# Nanobody variants against a DUF1844 domain protein

The site on this DUF1844 domain-containing protein from a Leptospiraceae bacterium posed a problem of mixed chemistry. It was mostly helical, with leucines and isoleucines lying among glutamines, lysines and an aspartate. A binder had to cover the hydrocarbon while leaving the polar groups either a partner or access to water.

Target sequence: MADTQVQALNQILAIIDEKATLLKDERYDMPAARRGPERDLILKLIDDALDLGYKIDPRPDAVIEDLYKLQSQLKAII

Starting nanobody (VHH), 113 residues: DVQLVESGGGLVQPGGSLRLSCAASESSFSDYPMAWYRQGPGEQRELVAVILSSGTTGYADSVKGRFTISRDNAKNMVYLLMSNLRPEDTAVYYCNRLVNDPWGQGTQVTVSS

Structure prediction before any mutation:
């Protein structure tokens, strides 16, 4: 039960990492009109990851803390 | 109180295709991430695919490029389209929200040469 939830969290984290890396990569030429919506999408994915993280036993506190830090970083971008 | 019913399983030949369905009883279905899991003989249940509330999808490495998860929020349905099936895909397939919901009966997929 907890193992299946951990698998799901890890999948969501991989998606978040890929998208956040692309958003931050200056070599990736993302059109300016796409940056805001992409940031907002990643913030929604972080919410999904946090919701799941709080339900996992034992609670993955380090992951939850990292998600809050990334959320704060992304909210500072345009 | 959510009830999830899996269907669409069956016997298929290697290389074949099959579409699984997951019916949900709740009108707030679109608010939840949904996933497909599978459990093969003597194996632990493993994640196959996830579809998030945003519509974003993710897949286990073993099924990338062959399986597609989708949802129809108007019908409260989640689907798993399986293509190019292999004998190792033989399992009972379950859909679930990414929470501590009770597991359903699942739907058996058998890929046999």
């Amino acid at each position: 039960m907890a193992d299946t939830q951990v698998q799901a969290l890890n999948q969501i984290l991989a998606i978040i990492d890929e998208k956040a890396t692309l958003l931050k990569d200056e070599r990736y030429d993302m059109p300016a009109a796409r940056r805001g919506p992409e940031r907002d999408l990643i913030l929604k994915l972080i919410d999904d990851a946090l919701d799941l993280g709080y339900k996992i036993d034992p609670r993955p506190d380090a992951v939850i803390e990292d998600l809050y830090k990334l959320q704060s970083q992304l909210k500072a971008i345009i | 109180d959510v009830q999830l019913v899996e269907s669409g399983g069956g016997l298929v030949q290697p290389g074949g295709s099959l579409r699984l369905s997951c019916a949900a009883s709740e009108s707030s279905f679109s608010d939840y991430p949904m996933a497909w899991y599978r459990q093969g003989p003597g194996e632990q249940r493993e994640l196959v695919a996830v579809i998030l509330s945003s519509g974003t999808t993710g897949y286990a490495d073993s099924v990338k490029g062959r399986f597609t998860i989708s949802r129809d929020n108007a019908k409260n349905m989640v689907y798993l389209l399986m293509s190019n099936l292999r004998p190792e895909d033989t399992a009972v397939y379950y859909c679930n929200r990414l929470v501590n919901d009770p597991w359903g009966q699942g739907t058996q997929v058998t890929v046999s040469s």

Residues are numbered sequentially along each chain, without an antibody numbering scheme. All structures and binding outcomes described here were predicted computationally, and none was measured.

In the starting design, the binder's framework residues Y37, R45, L47 and W103 gathered around target T4, Q7 and Q11. In CDR2, L52, S54 and T56 met target I12, K44 and I15, respectively. In CDR3, L98 lay against target A8 and L52, V99 touched target K55, and N100 hydrogen-bonded to target Q5. Each variant was compared with the baseline, meaning the best design up to that point, beginning with this one.

## T56S

Predicted binding was weaker with T56S. The binder's CDR2 threonine had rested against target I15, whereas the serine variant could not be placed reliably on the target. Serine keeps the hydroxyl but lacks the methyl group, which suggested that this small piece of hydrocarbon mattered beside the isoleucine.

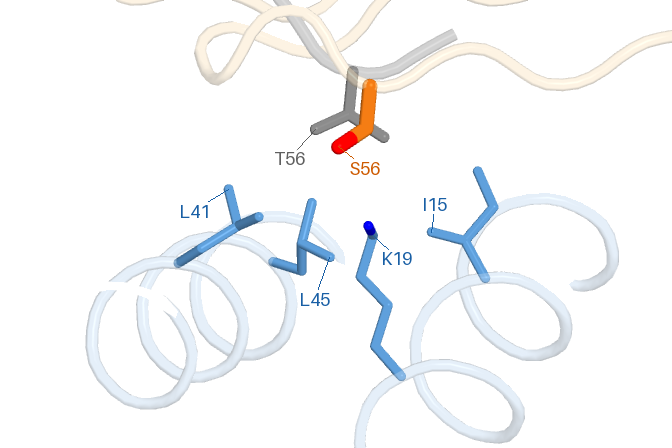
T56S near target I15, K19, L41 and L45, with the old side chain in gray, the new one in orange and target residues in blue. Only one of the repeated predictions is pictured each time, with dashes for its possible hydrogen bonds; only those that persist from model to model count as bonds in the text.

## V50K

V50K was expected to be a much weaker binder. The CDR2 valine had only grazed target Q11, and with lysine the complex had no trustworthy arrangement. A long, charged side chain was probably hard to accommodate where a compact, nonpolar one had sat.

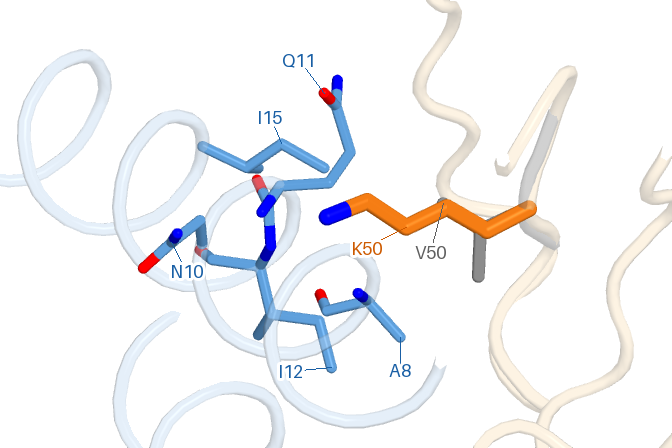
V50K, laid onto the baseline's pose, near target A8, N10, Q11, I12 and I15.

## L52I

The predicted effect of L52I was strongly negative. This CDR2 leucine had lain against target I12, and no dependable binding mode emerged after the swap. Isoleucine is the same size and similarly hydrophobic but branches nearer the backbone, so the position appeared to be sensitive to shape.

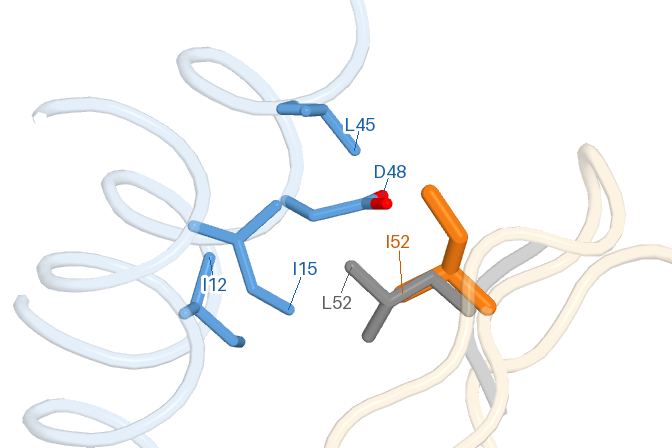
L52I, laid onto the baseline's pose, near target I12, I15, L45 and D48.

## V99P

V99P was predicted to be advantageous and became the baseline. In CDR3, valine had touched target K55; proline kept that contact and also reached target L52. Elsewhere, binder P33 settled against target D48. The ring suited a surface made of leucine and the hydrocarbon stem of lysine, and it may also have steadied the loop.

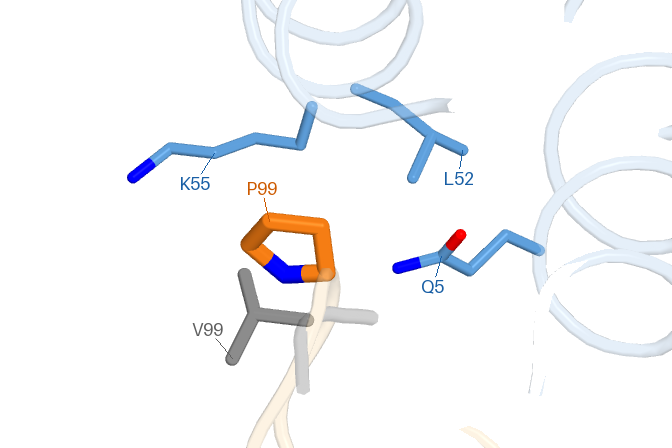
V99P with target Q5, L52 and K55.

## P33F

On the new baseline, P33F was predicted to be very damaging. The CDR1 proline had sat against target D48, but the phenylalanine variant's position on the target was uncertain. A bulky aromatic ring could have crowded the aspartate, and the edit also removed proline's restraint on the backbone.

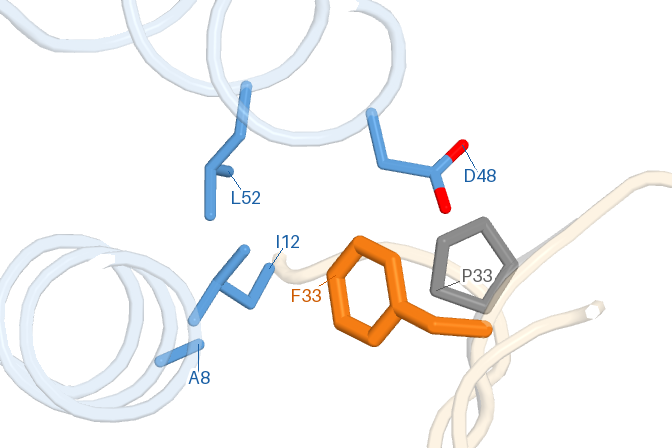
P33F with target A8, I12, D48 and L52.

## G58D

With G58D, predicted binding was far weaker. This CDR2 glycine had only skimmed target Q11 and I15, and the aspartate variant yielded no reliable complex. Either the added bulk or the cost of drawing a charge out of water beside an isoleucine could have been responsible.

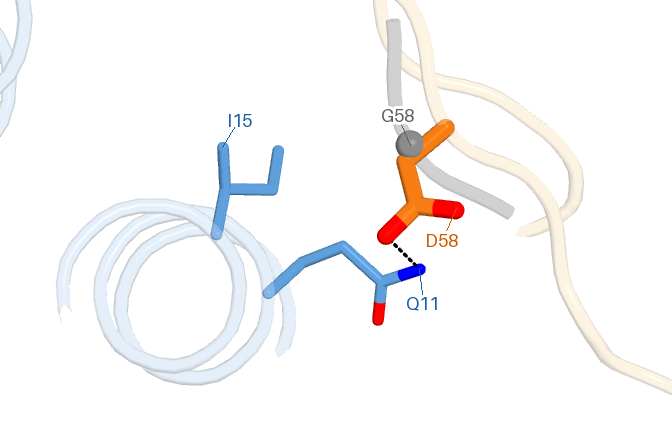
G58D with target Q11 and I15.

## G58L

G58L was predicted to be highly harmful. Leucine might have suited target I15 chemically, yet glycine's faint contacts with that residue and Q11 gave way to an uncertain placement of the whole binder. Charge alone therefore seemed insufficient to explain the behaviour of this position.

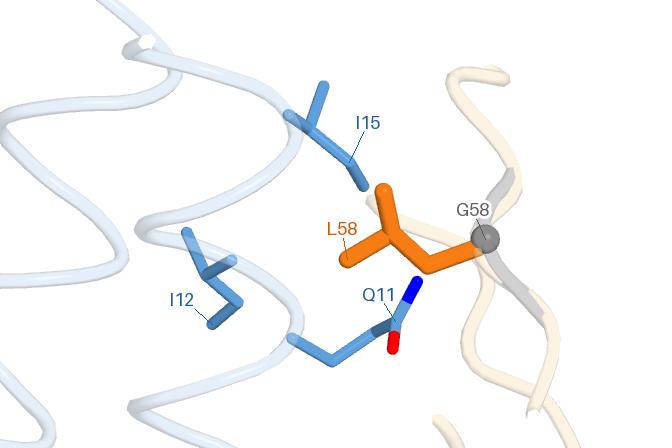
G58L, laid onto the baseline's pose, near target Q11, I12 and I15.

## S54K

S54K was expected to be a weaker binder. In the baseline, this CDR2 serine lightly brushed target L41, K44 and L45. Lysine made fuller contact with L41 and K44, though none with L45. Placing a positive charge beside the target's own lysine may have cost more than the contact returned.

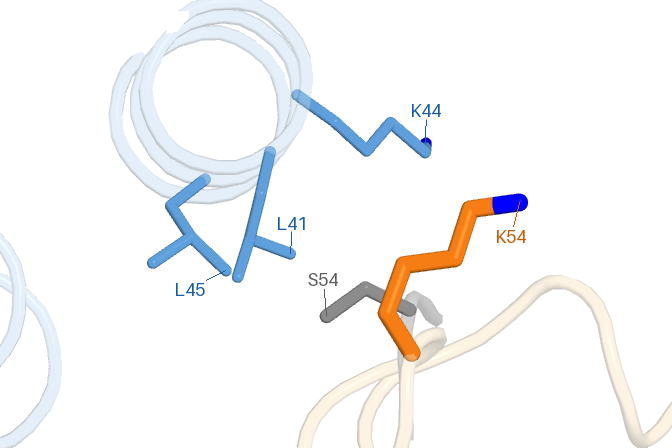
S54K with target L41, K44 and L45.

## G58V

The predicted effect of G58V was sharply negative. Even compact valine, replacing the glycine near target Q11 and I15, left the binding mode unresolved. Together with aspartate and leucine, it suggested that the binder had little room for a side chain here or needed a backbone conformation favored by glycine.

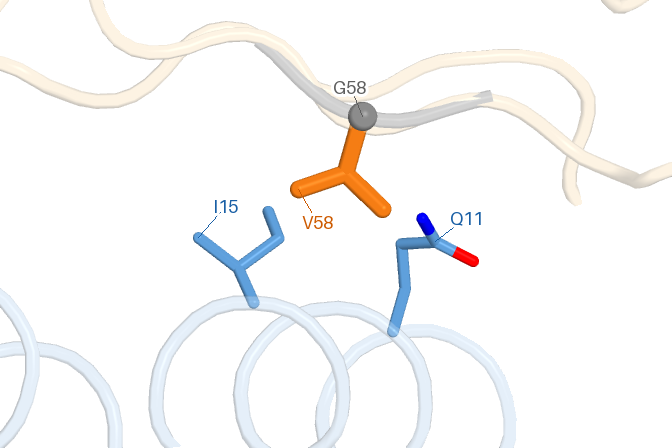
G58V, laid onto the baseline's pose, near target Q11 and I15.

## N100L

Predicted binding weakened with N100L. The baseline's CDR3 asparagine lay against target Q5, while leucine found no consistent partner on the target. An amide was plausibly a better neighbor for glutamine than a purely nonpolar side chain.

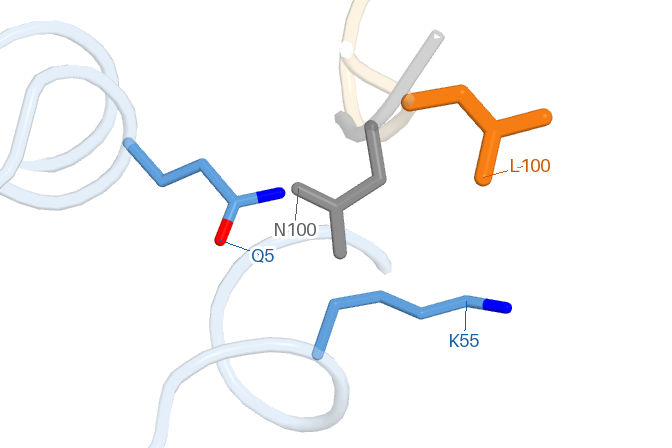
N100L with target Q5 and K55.

## T56F

T56F was predicted to be damaging. Phenylalanine kept threonine's contact with target I15 and extended to target K19 and L41. Binder L52 also reached target I15, and binder P99 reached target D51, but the backbone hydrogen bond from binder R45 to target Q7 disappeared. The large ring may have shifted the binder at the framework's expense. With serine also disfavored, threonine's intermediate size seemed the best match.

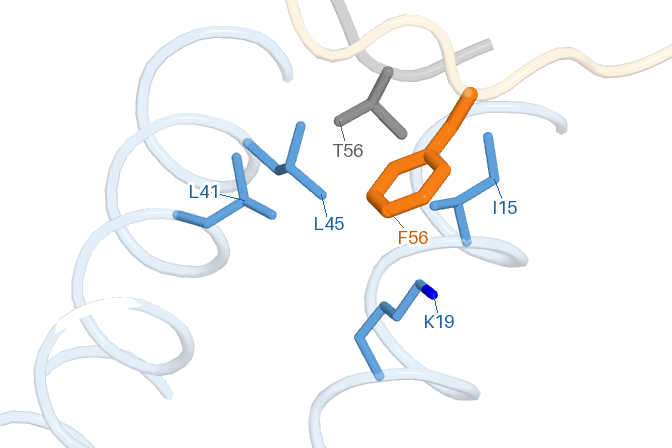
T56F with target I15, K19, L41 and L45.

## S54L

For S54L, the predicted effect was negative. Like lysine, leucine replaced serine's light contacts with closer ones to target L41 and K44, without engaging target L45. Charge repulsion could not account for this result, so both side chains may simply have been too long for the space. The contacts alone did not settle the cause.

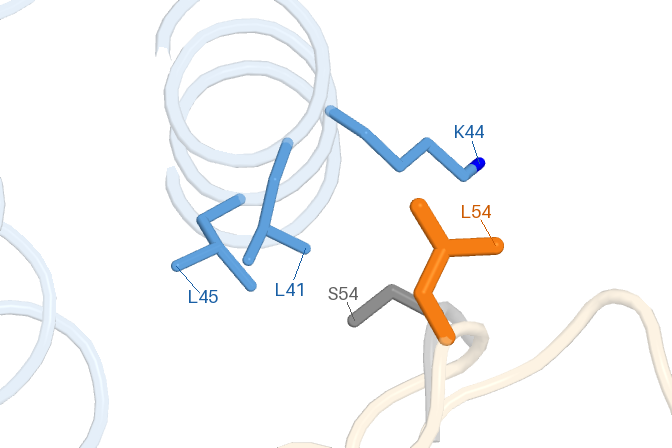
S54L with target L41, K44 and L45.

## P33W

P33W was expected to be a far weaker binder. Proline's contact with target D48 was exchanged for a complex that could not be modelled with confidence. As with phenylalanine, excess bulk and the loss of a constrained CDR1 backbone were both plausible causes.

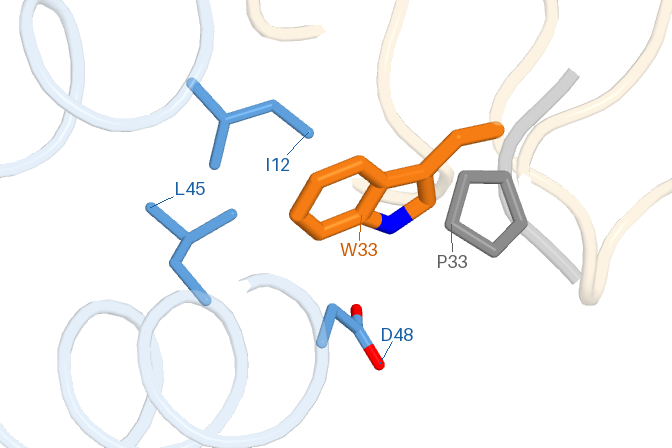
P33W with target I12, L45 and D48.

## N100R

N100R was predicted to be harmful. Arginine gave up asparagine's contact with target Q5, instead lying along target K55 and hydrogen-bonding to its backbone. The new bond evidently did not compensate, perhaps because it brought like charges together. Both replacements at this position had lost the Q5 contact.

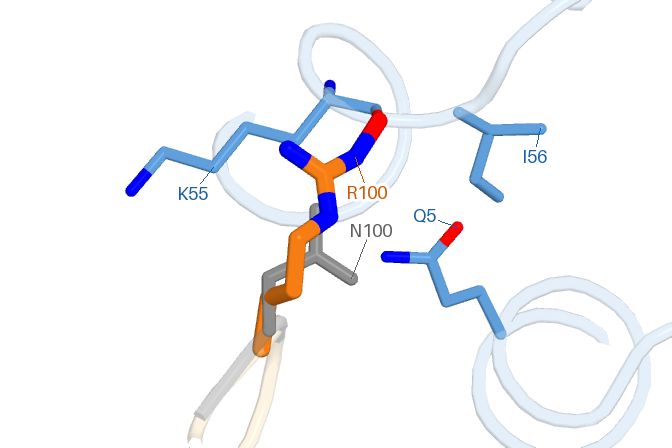
N100R with target Q5, K55 and I56.

## S53T

Predicted binding was stronger with S53T, which joined V99P in the baseline. The CDR2 serine had hydrogen-bonded to target D48 through both its backbone and its side chain. Threonine preserved this arrangement and fitted more closely against the aspartate, although binder V50 lost contact with target Q11. The extra methyl probably filled space while leaving the hydroxyl well placed for the carboxylate.

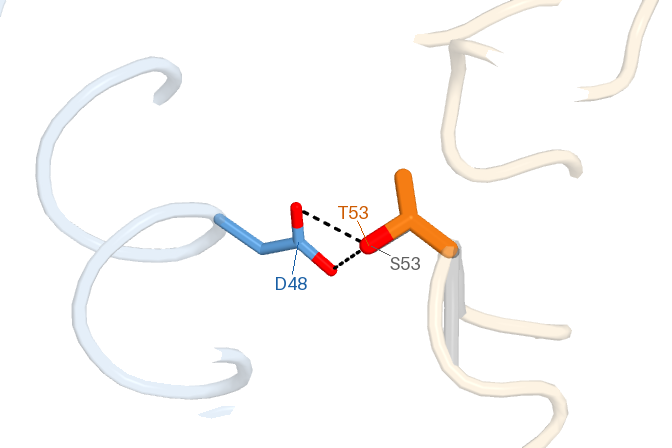
S53T with target D48.

## T53Y

T53Y was predicted to be severely damaging. Threonine had both hydrogen-bonded to target D48 and nestled against it, whereas tyrosine produced no credible docking. Tyrosine also has a hydroxyl, but at the far end of a large ring, where it probably could not reproduce the short-range grip on the aspartate.

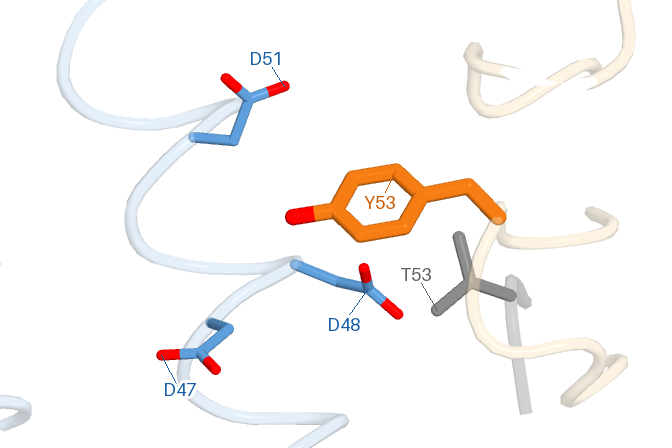
T53Y with target D47, D48 and D51.

## S54P

S54P was predicted to be helpful and was kept. Serine, by then making only glancing contact with target L41 and L45, gave way to a proline that sat firmly against both and against target K44. Unlike lysine and leucine, proline held its hydrocarbon close to the backbone and engaged L45. That compact fit, possibly with a stiffer CDR2 turn, was the likely advantage.

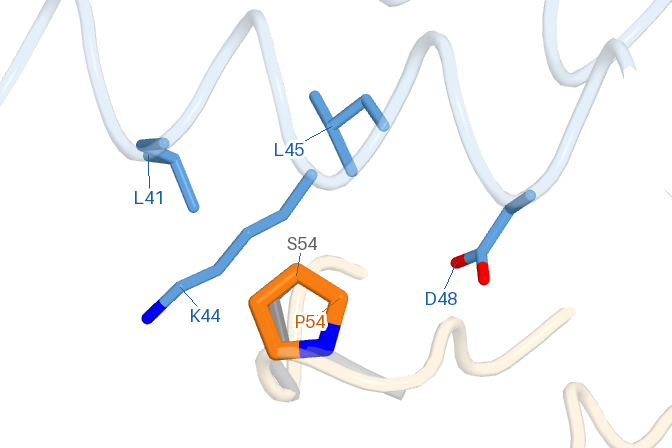
S54P with target L41, K44, L45 and D48.

## The resulting design

The best design overall carried S53T, S54P and V99P. Its predicted binding was far stronger than that of the starting nanobody, and its interface was modelled with confidence.

Final sequence: DVQLVESGGGLVQPGGSLRLSCAASESSFSDYPMAWYRQGPGEQRELVAVILTPGTTGYADSVKGRFTISRDNAKNMVYLLMSNLRPEDTAVYYCNRLPNDPWGQGTQVTVSS

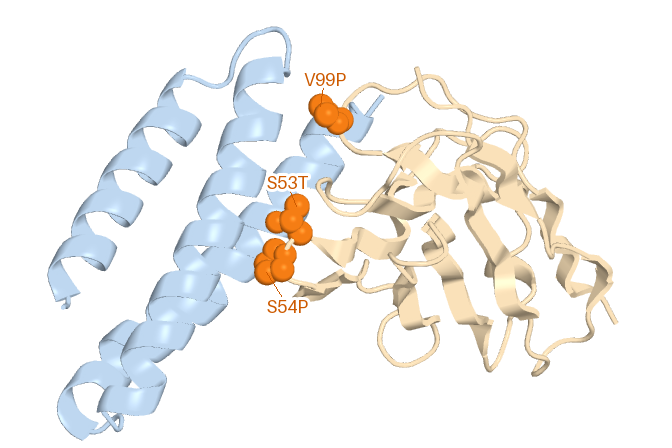
The whole final complex, with the target in pale blue, the binder in pale orange and side chains that differ from the start as orange spheres.

## What the predictions favored at this site

The framework held the target's N-terminal end. Binder Y37, R45 and W103 surrounded target T4, with Y37 hydrogen-bonding to its backbone, while the backbones of R45 and L47 bonded to target Q7. Binder Q44 touched target M1, the backbone of Y59 bonded to target Q11, and L98 covered target A8. These binder positions were never varied, so their preferences remained untested.

In the loops, the predictions favored compact side chains of closely matched shape. Target D48 was best served by threonine at binder position 53, supplying a short hydroxyl donor and a methyl group, with P33 alongside. Proline suited position 54, against target L41, K44 and L45, and position 99, against target L52 and K55. Leucine was preferred at binder position 52, against target I12 and L45. So were valine at 50, against target Q11, and threonine at 56, which finished against target L45. Position 58 favored glycine, and asparagine outperformed both alternatives at 100, although it made no consistent contact in the final complex.

The predictions argued against aromatic rings at binder positions 33, 53 and 56, long side chains at 50 and 54, and every side chain tried at 58. Even the conservative L52I and T56S edits were disfavored. Added contact did not by itself improve predicted binding; the gains came from small edits that tightened the fit while keeping the residue's existing partners.